The target is a nuclear transport factor 2 family protein from Chloroflexota.

Target sequence: MDYLQQVNMVEDYLKSLNNFDLDQYLLLFTPDCVVNDPYGSAEFRGENGQRKFFTGMTETWHFFEMRTDSVYPGGNDRLAVRWSVSGTAKNAKTAEFSGISVFQFAGDKISRLDAYWHLGNMLAQIRE

Starting binder: SELRELLEEAKKAMSPRTFRKFKRWFDEAVEGASEEEAEENLAFLQAQMWGYIDQDAEEAEAQ

Every structure and change in binding described here comes from computer prediction, with nothing measured at the bench.

## Candidate 1

Q: What happens when the starting binder takes Ala29 to Ser, Ala43 to Pro and Phe44 to Ile?

A: The trio is predicted to improve binding, and this candidate becomes the template for further substitutions. Ile44 keeps the old ring's contacts with target Met122 and Leu123 but trades Leu119 for Thr60, so a smaller, branched side chain may suit this largely greasy patch. Pro43 rests against target Glu59 as alanine did, and Ser29 stays at the fringe. Binder Trp25 also loses target Leu119. No single substitution can be credited.

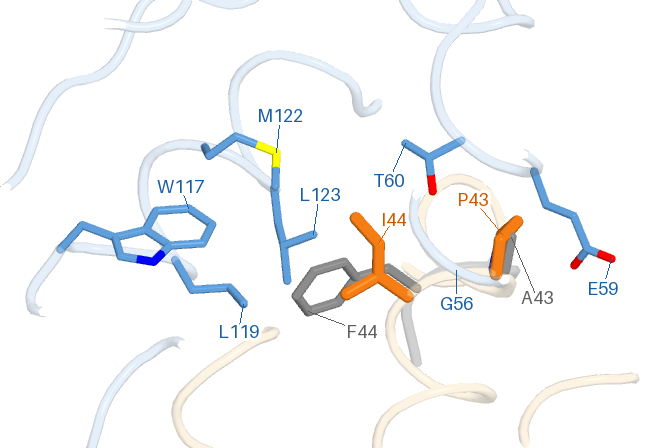
Phe44 to Ile and Ala43 to Pro near target Glu59, Thr60, Met122 and Leu123, with old side chains gray, new ones orange and target residues blue. The close-ups each come from a single predicted structure, whose polar contacts are dashed; the text goes by what most predictions agree on, which may be fewer bonds.

## Candidate 2

Q: How does the template respond to Glu37 to Gln, Glu40 to Arg and Glu58 to Lys?

A: Predicted affinity is far lower, and the binder has no reliable placement. In the template, Glu40 hydrogen-bonds to target Asn91 and lies against Arg127, while Glu58 forms a salt bridge with target Arg45. Putting positive charges beside both arginines plausibly causes repulsion.

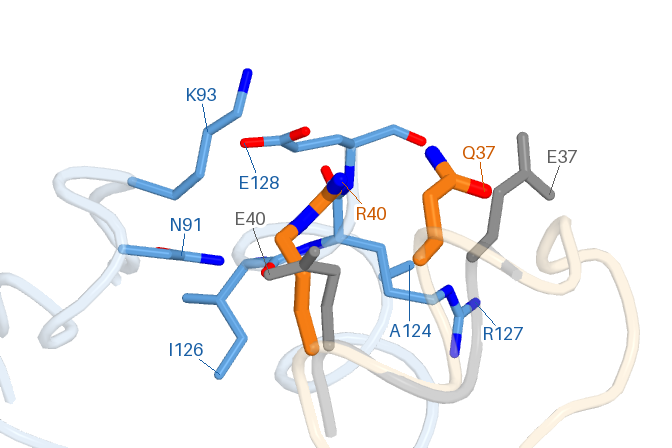
Glu40 to Arg and Glu37 to Gln, overlaid on the template's pose near target Asn91, Lys93 and Arg127.

## Candidate 3

Q: What about Val30 to Gln, Ala33 to Glu and Ala47 to Ile?

A: This set is predicted to diminish binding sharply, leaving the docking uncertain. The template's loop residue Ala33 touches target Arg127, and Ala47 in helix 3 grazes target Phe44, Lys52 and Gly56. Larger side chains may not fit these spots.

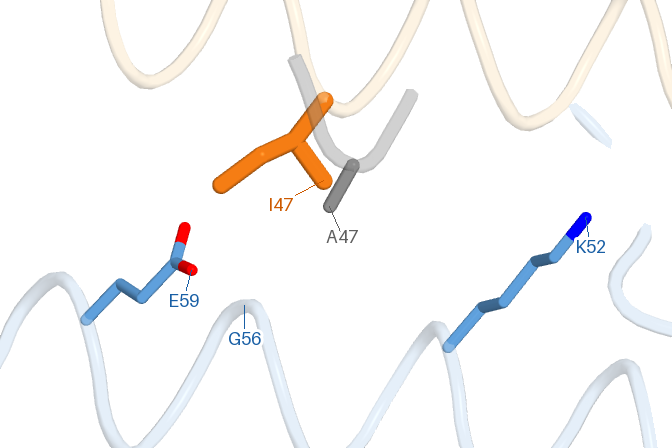
Ala47 to Ile beside target Lys52, Gly56 and Glu59.

## Candidate 4

Q: What do Glu37 to Met and Ile44 to Ser do?

A: The candidate comes out far behind in the prediction, with no dependable binding mode. Glu37 only brushes the target, whereas Ile44 sits against target Thr60, Met122 and Leu123. A small, polar serine would probably leave that patch poorly covered.

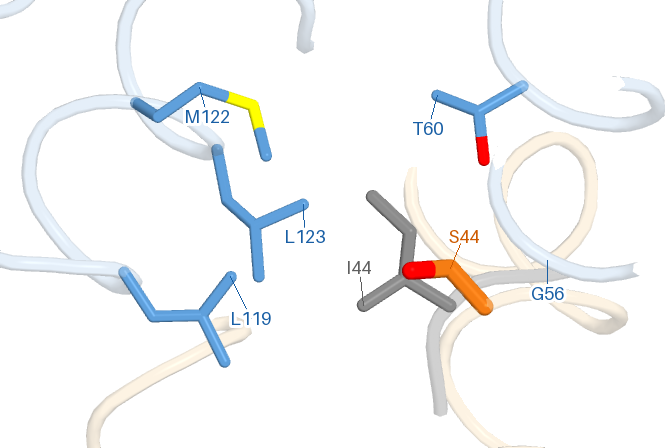
Ile44 to Ser near target Thr60, Met122 and Leu123.

## Candidate 5

Q: How do Glu37 to Gln, Glu40 to Leu, Glu58 to Leu and Ala60 to Glu fare?

A: They are predicted to impair binding. Gln37 gains contact with target Arg127, and Glu60 stays clear of the interface. The leucines still touch target Arg127 and Arg45, but the hydrogen bond from binder position 40 to target Asn91 and the salt bridge from position 58 are gone. Nonpolar contact seems a poor replacement for these polar links.

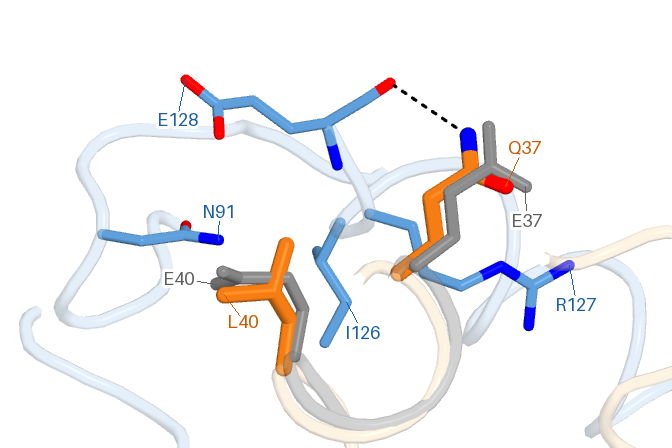
Glu40 to Leu and Glu37 to Gln near target Asn91 and Arg127.

## Candidate 6

Q: What follows from Glu40 to Gln, Ile44 to Arg, Ala47 to Ser and Glu58 to Phe?

A: Predicted affinity drops steeply, and the binder's position becomes doubtful. Arg44 brings a charge to the patch around target Met122 and Leu123, while Phe58 cannot form the salt bridge with target Arg45. Any of the four could contribute.

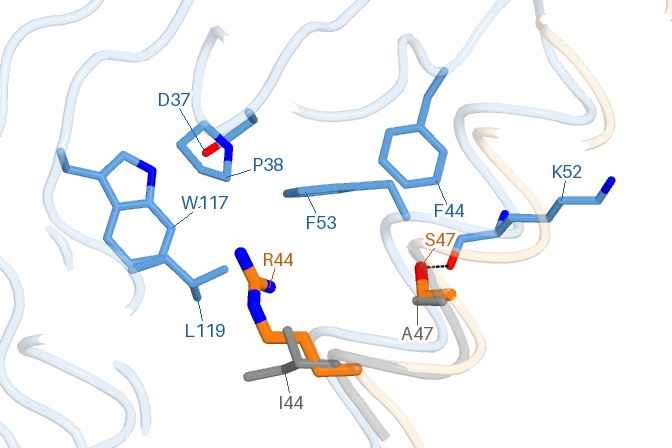
Ile44 to Arg and Ala47 to Ser, with target Phe44, Lys52, Trp117 and Leu119.

## Candidate 7

Q: What is the effect of Glu37 to Asp with Gln48 to Glu?

A: The pair is predicted to impair binding severely, and no trustworthy complex emerges. The template's Gln48 hydrogen-bonds to target Ser41 and the backbone of Ala42. Glutamate has a similar shape but cannot donate a hydrogen bond, and it brings negative charge near target Asp37, which may explain the loss.

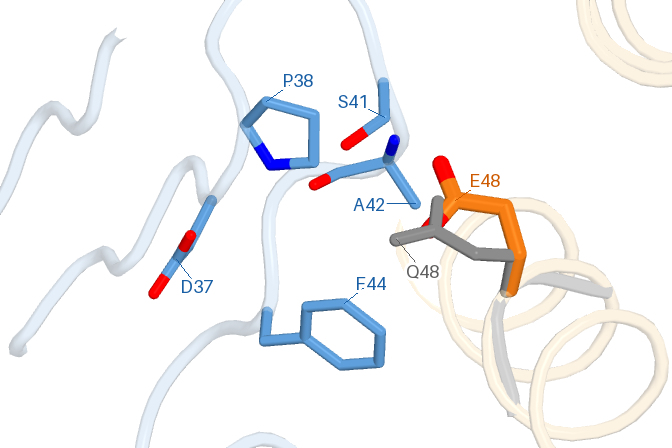
Gln48 to Glu, overlaid on the template's pose near target Asp37, Ser41 and Ala42.

## Candidate 8

Q: Where do Ile44 to Leu, Leu45 to Ala and Glu58 to Asn leave the design?

A: It falls far behind in the prediction, without a clear docking position. Leucine is as greasy as isoleucine, so hydrophobicity at binder position 44 is no guarantee. Shape may matter, as may trimming Leu45, which skims target Leu123, or losing the charge that pairs with target Arg45.

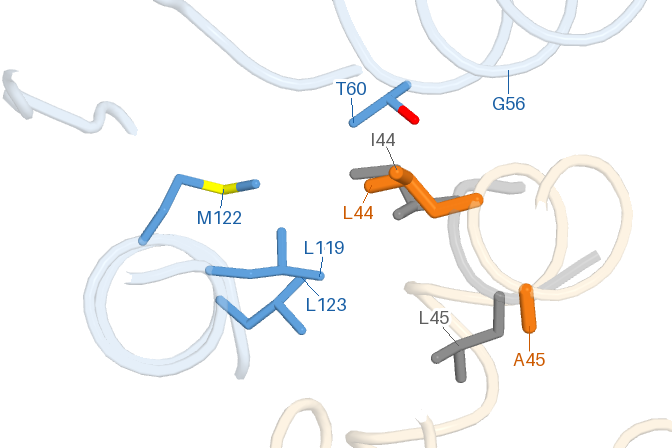
Ile44 to Leu and Leu45 to Ala near target Thr60, Met122 and Leu123.

## Candidate 9

Q: What comes of Asn41 to Val, Tyr52 to Phe and Gln55 to Glu?

A: Predicted affinity is much lower. Val41 still touches target Leu123 but gives up asparagine's hydrogen bonds to that residue's backbone and to Arg127. Phe52 keeps tyrosine's contacts with target Ser41 and Ala42. Glu55 retains a hydrogen bond to the backbone of target Glu43 but now puts two negative charges close together, a possible cost. Binder Ala33 and Ile44 also lose target Arg127 and Leu123, respectively.

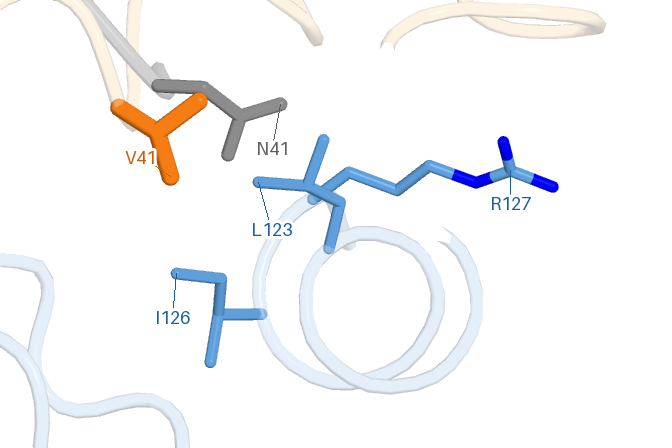
Asn41 to Val beside target Leu123, Ile126 and Arg127.

## Candidate 10

Q: How does helix 3 take Glu40 to Pro and Leu45 to Pro?

A: These substitutions are predicted to diminish binding greatly, and the binder finds no settled position. Proline lacks the backbone NH that holds a helix together, so two more may distort this one. Pro40 also cannot make glutamate's hydrogen bond to target Asn91.

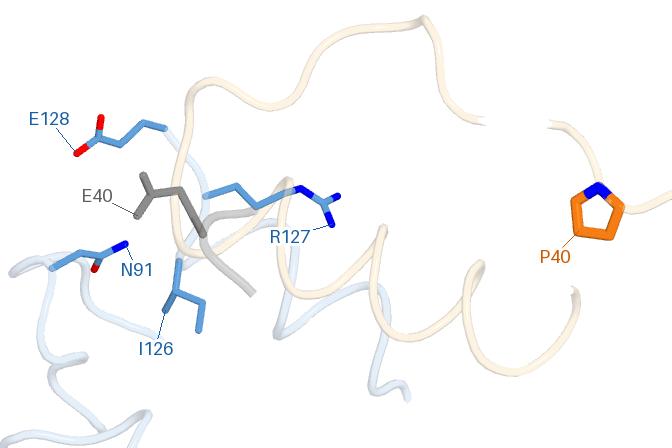
Glu40 to Pro, overlaid on the template's pose near target Asn91 and Arg127.

## Candidate 11

Q: What happens with Glu37 to Gln and Glu58 to Gln?

A: Predicted affinity is essentially unchanged, and the template stays. Gln37 remains marginal, near target Arg127 and Glu128. Gln58 still lies against target Arg45 and replaces the salt bridge with a hydrogen bond, suggesting that a long polar side chain can serve here without a charge.

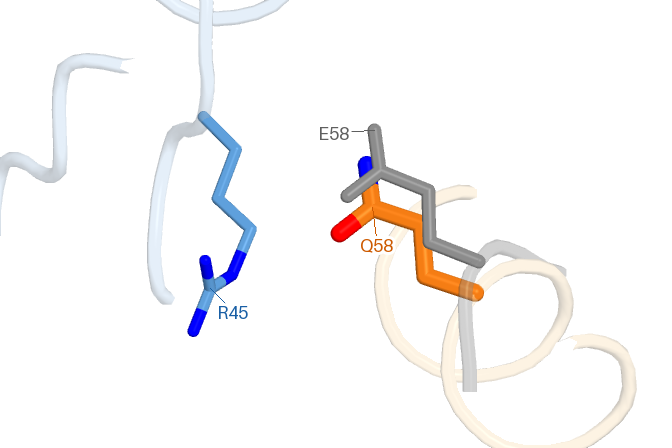
Glu58 to Gln beside target Arg45.

## Candidate 12

Q: What about Gln48 to Trp, Trp50 to Asp and Tyr52 to Ser?

A: The candidate lands far behind in the prediction, its placement unreliable. In the template, Trp50 leans on target Lys52, and Gln48 and Tyr52 both engage target Ser41 and Ala42. Removing two rings while putting a bulky one in glutamine's place probably disrupts the fit along this loop.

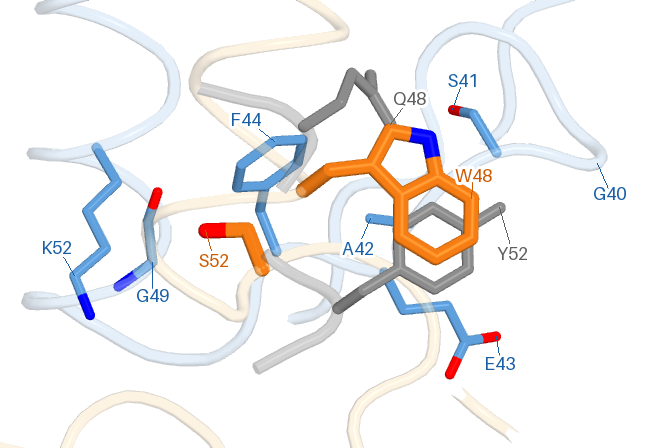
Gln48 to Trp and Tyr52 to Ser, overlaid on the template's pose near target Ser41, Ala42 and Phe44.

## Candidate 13

Q: How does Glu37 to Asp fare alongside Gln48 to Ile?

A: Predicted affinity falls a long way, with no convincing arrangement of the chains. Isoleucine cannot reproduce Gln48's hydrogen bonds to target Ser41 and Ala42. Asp37 was also in candidate 7, however, so it could share responsibility.

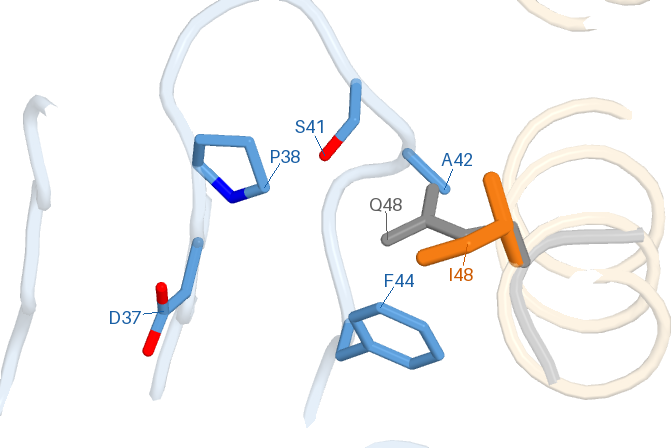
Gln48 to Ile, overlaid on the template's pose near target Ser41, Ala42 and Phe44.

## Candidate 14

Q: What do Ser29 to Thr and Asn41 to Asp change?

A: Together they are predicted to diminish binding. Both engage target Arg127, Thr29 through a backbone hydrogen bond and Asp41 through a salt bridge. But asparagine's bond to the backbone of target Leu123 disappears, and binder Ile44 loses target Thr60 and Leu123. Those losses may outweigh the gains.

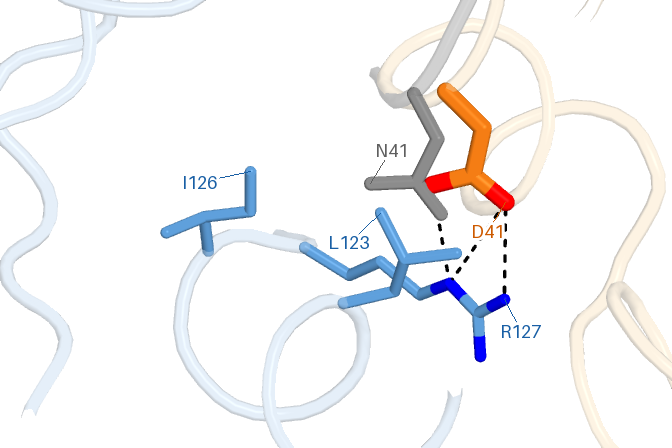
Asn41 to Asp beside target Leu123 and Arg127.

## Candidate 15

Q: What results from Ile44 to Glu with Glu58 to Gln?

A: The pair is predicted to impair binding heavily, leaving the complex ill-defined. Gln58 was tolerated in candidate 11, so suspicion falls on Glu44, whose charge would be costly to bury against target Met122 and Leu123.

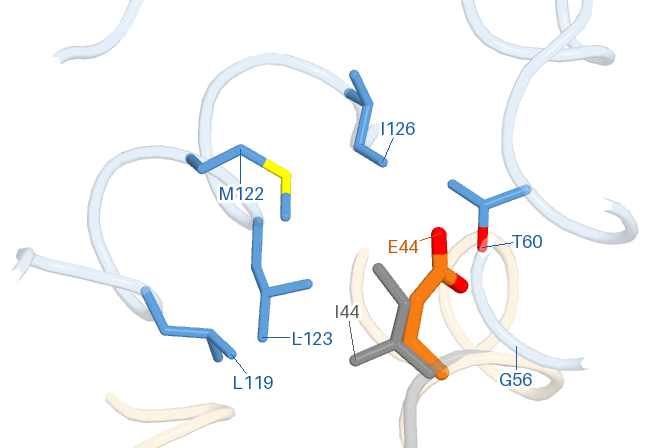
Ile44 to Glu, overlaid on the template's pose near target Thr60, Met122 and Leu123.

## Candidate 16

Q: How do Ala33 to Glu and Gln48 to Phe perform?

A: They come out far behind in the prediction, with no credible docking. Phenylalanine offers none of glutamine's hydrogen bonds to target Ser41 and Ala42. Glu33 might be expected to suit neighbouring target Arg127, but it also appeared in candidate 3 and cannot be cleared.

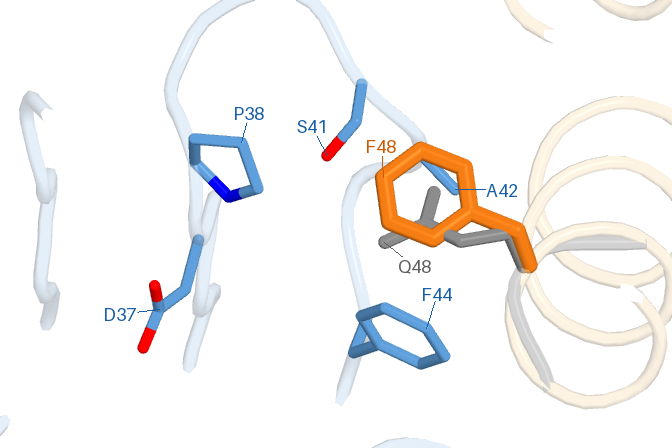
Gln48 to Phe, overlaid on the template's pose near target Ser41, Ala42 and Phe44.

## Candidate 17

Q: What is the effect of Trp50 to Gly and Gly51 to Ala?

A: This pair is predicted to boost binding and becomes the template. Gly50 gives up most of tryptophan's contact with target Lys52, while Ala51 settles its methyl group against target Ala42 and Phe44. Binder Ala47 now meets target Phe44 too, and binder Trp25 regains target Leu119, though Gln55 loses its bond to the backbone of target Glu43. The helix may simply sit more snugly.

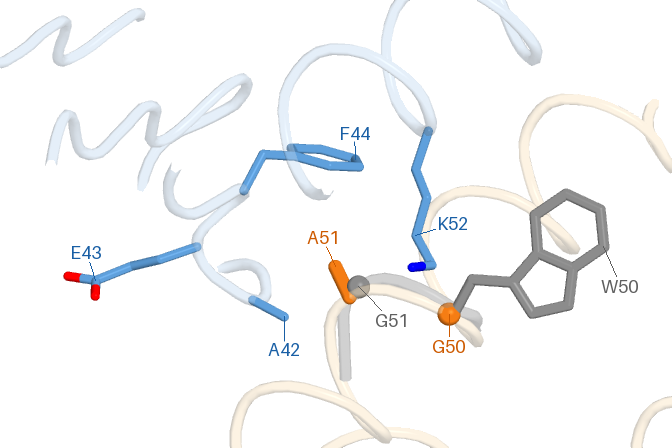
Gly51 to Ala and Trp50 to Gly near target Ala42, Phe44 and Lys52.

## Candidate 18

Q: What happens with Val30 to Thr, Ser34 to Thr, Asn41 to Val and Gln48 to Lys?

A: Predicted affinity is higher, and all four are carried forward. Lys48 keeps glutamine's links to target Ser41, Ala42 and Phe44 and adds a hydrogen bond to the backbone of Asp37. Its long, flexible chain and donor tip seem well matched to this loop. Val41 trades hydrogen bonds for nonpolar contact with target Met122 and Leu123. It also appeared in candidate 9, so its value may depend on context. The threonines make little or no contact.

Elsewhere, binder Ser29 engages target Leu119 and Gly120, and binder Glu40 gains a salt bridge with target Lys93. Binder Ala33 and Glu40 lose target Arg127, and Ile44 loses target Leu123.

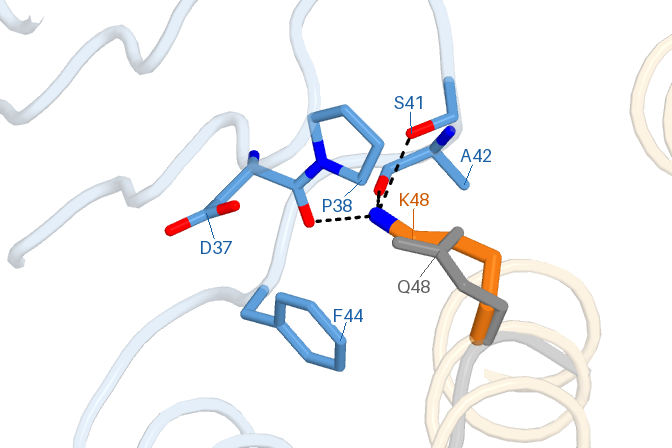
Gln48 to Lys beside target Asp37, Ser41, Ala42 and Phe44.

## The overall best design

Combining the substitutions of candidates 1, 17 and 18 gives the best design, with a confidently modelled interface and far higher predicted affinity than the start.

Final binder: SELRELLEEAKKAMSPRTFRKFKRWFDESTEGATEEEAEEVLPILQAKMGAYIDQDAEEAEAQ

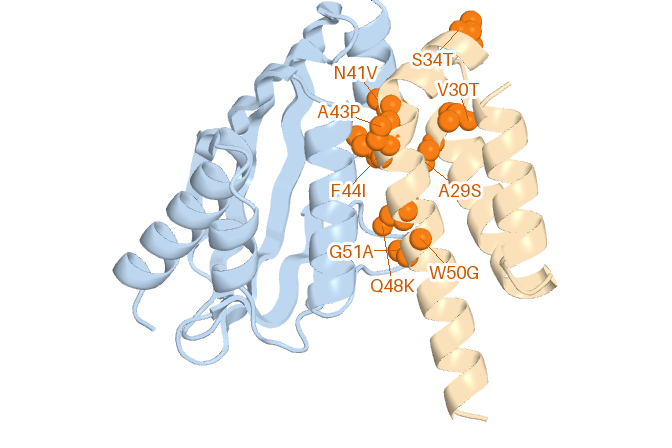
The whole final complex, with the target pale blue, the binder pale orange and side chains that differ from the start as orange spheres.

## What this target wants

Helix 3 of the binder carries most of the interface. Along the target loop from Asp37 to Phe44, the predictions favor a long, flexible hydrogen-bond donor such as lysine at binder position 48, alanines at 47 and 51, and tyrosine at 52. Against target Thr60, Met122 and Leu123, they favor branched nonpolar residues, Val41 and Ile44. From helix 2, Trp25 and Ser29 cover target Leu119.

The target's positive residues are met by acidic partners: binder Glu37 pairs with target Arg127, Glu40 with Lys93, Asp54 with Lys52, and Glu58 with Arg45. Glutamine appears acceptable at 37 and 58.

The predictions argue against polar or charged residues at binder position 44, acidic, branched or aromatic ones at 48, positive charges at 40 and 58, and prolines at 40 and 45. Because every candidate combines several substitutions, these preferences remain inferences.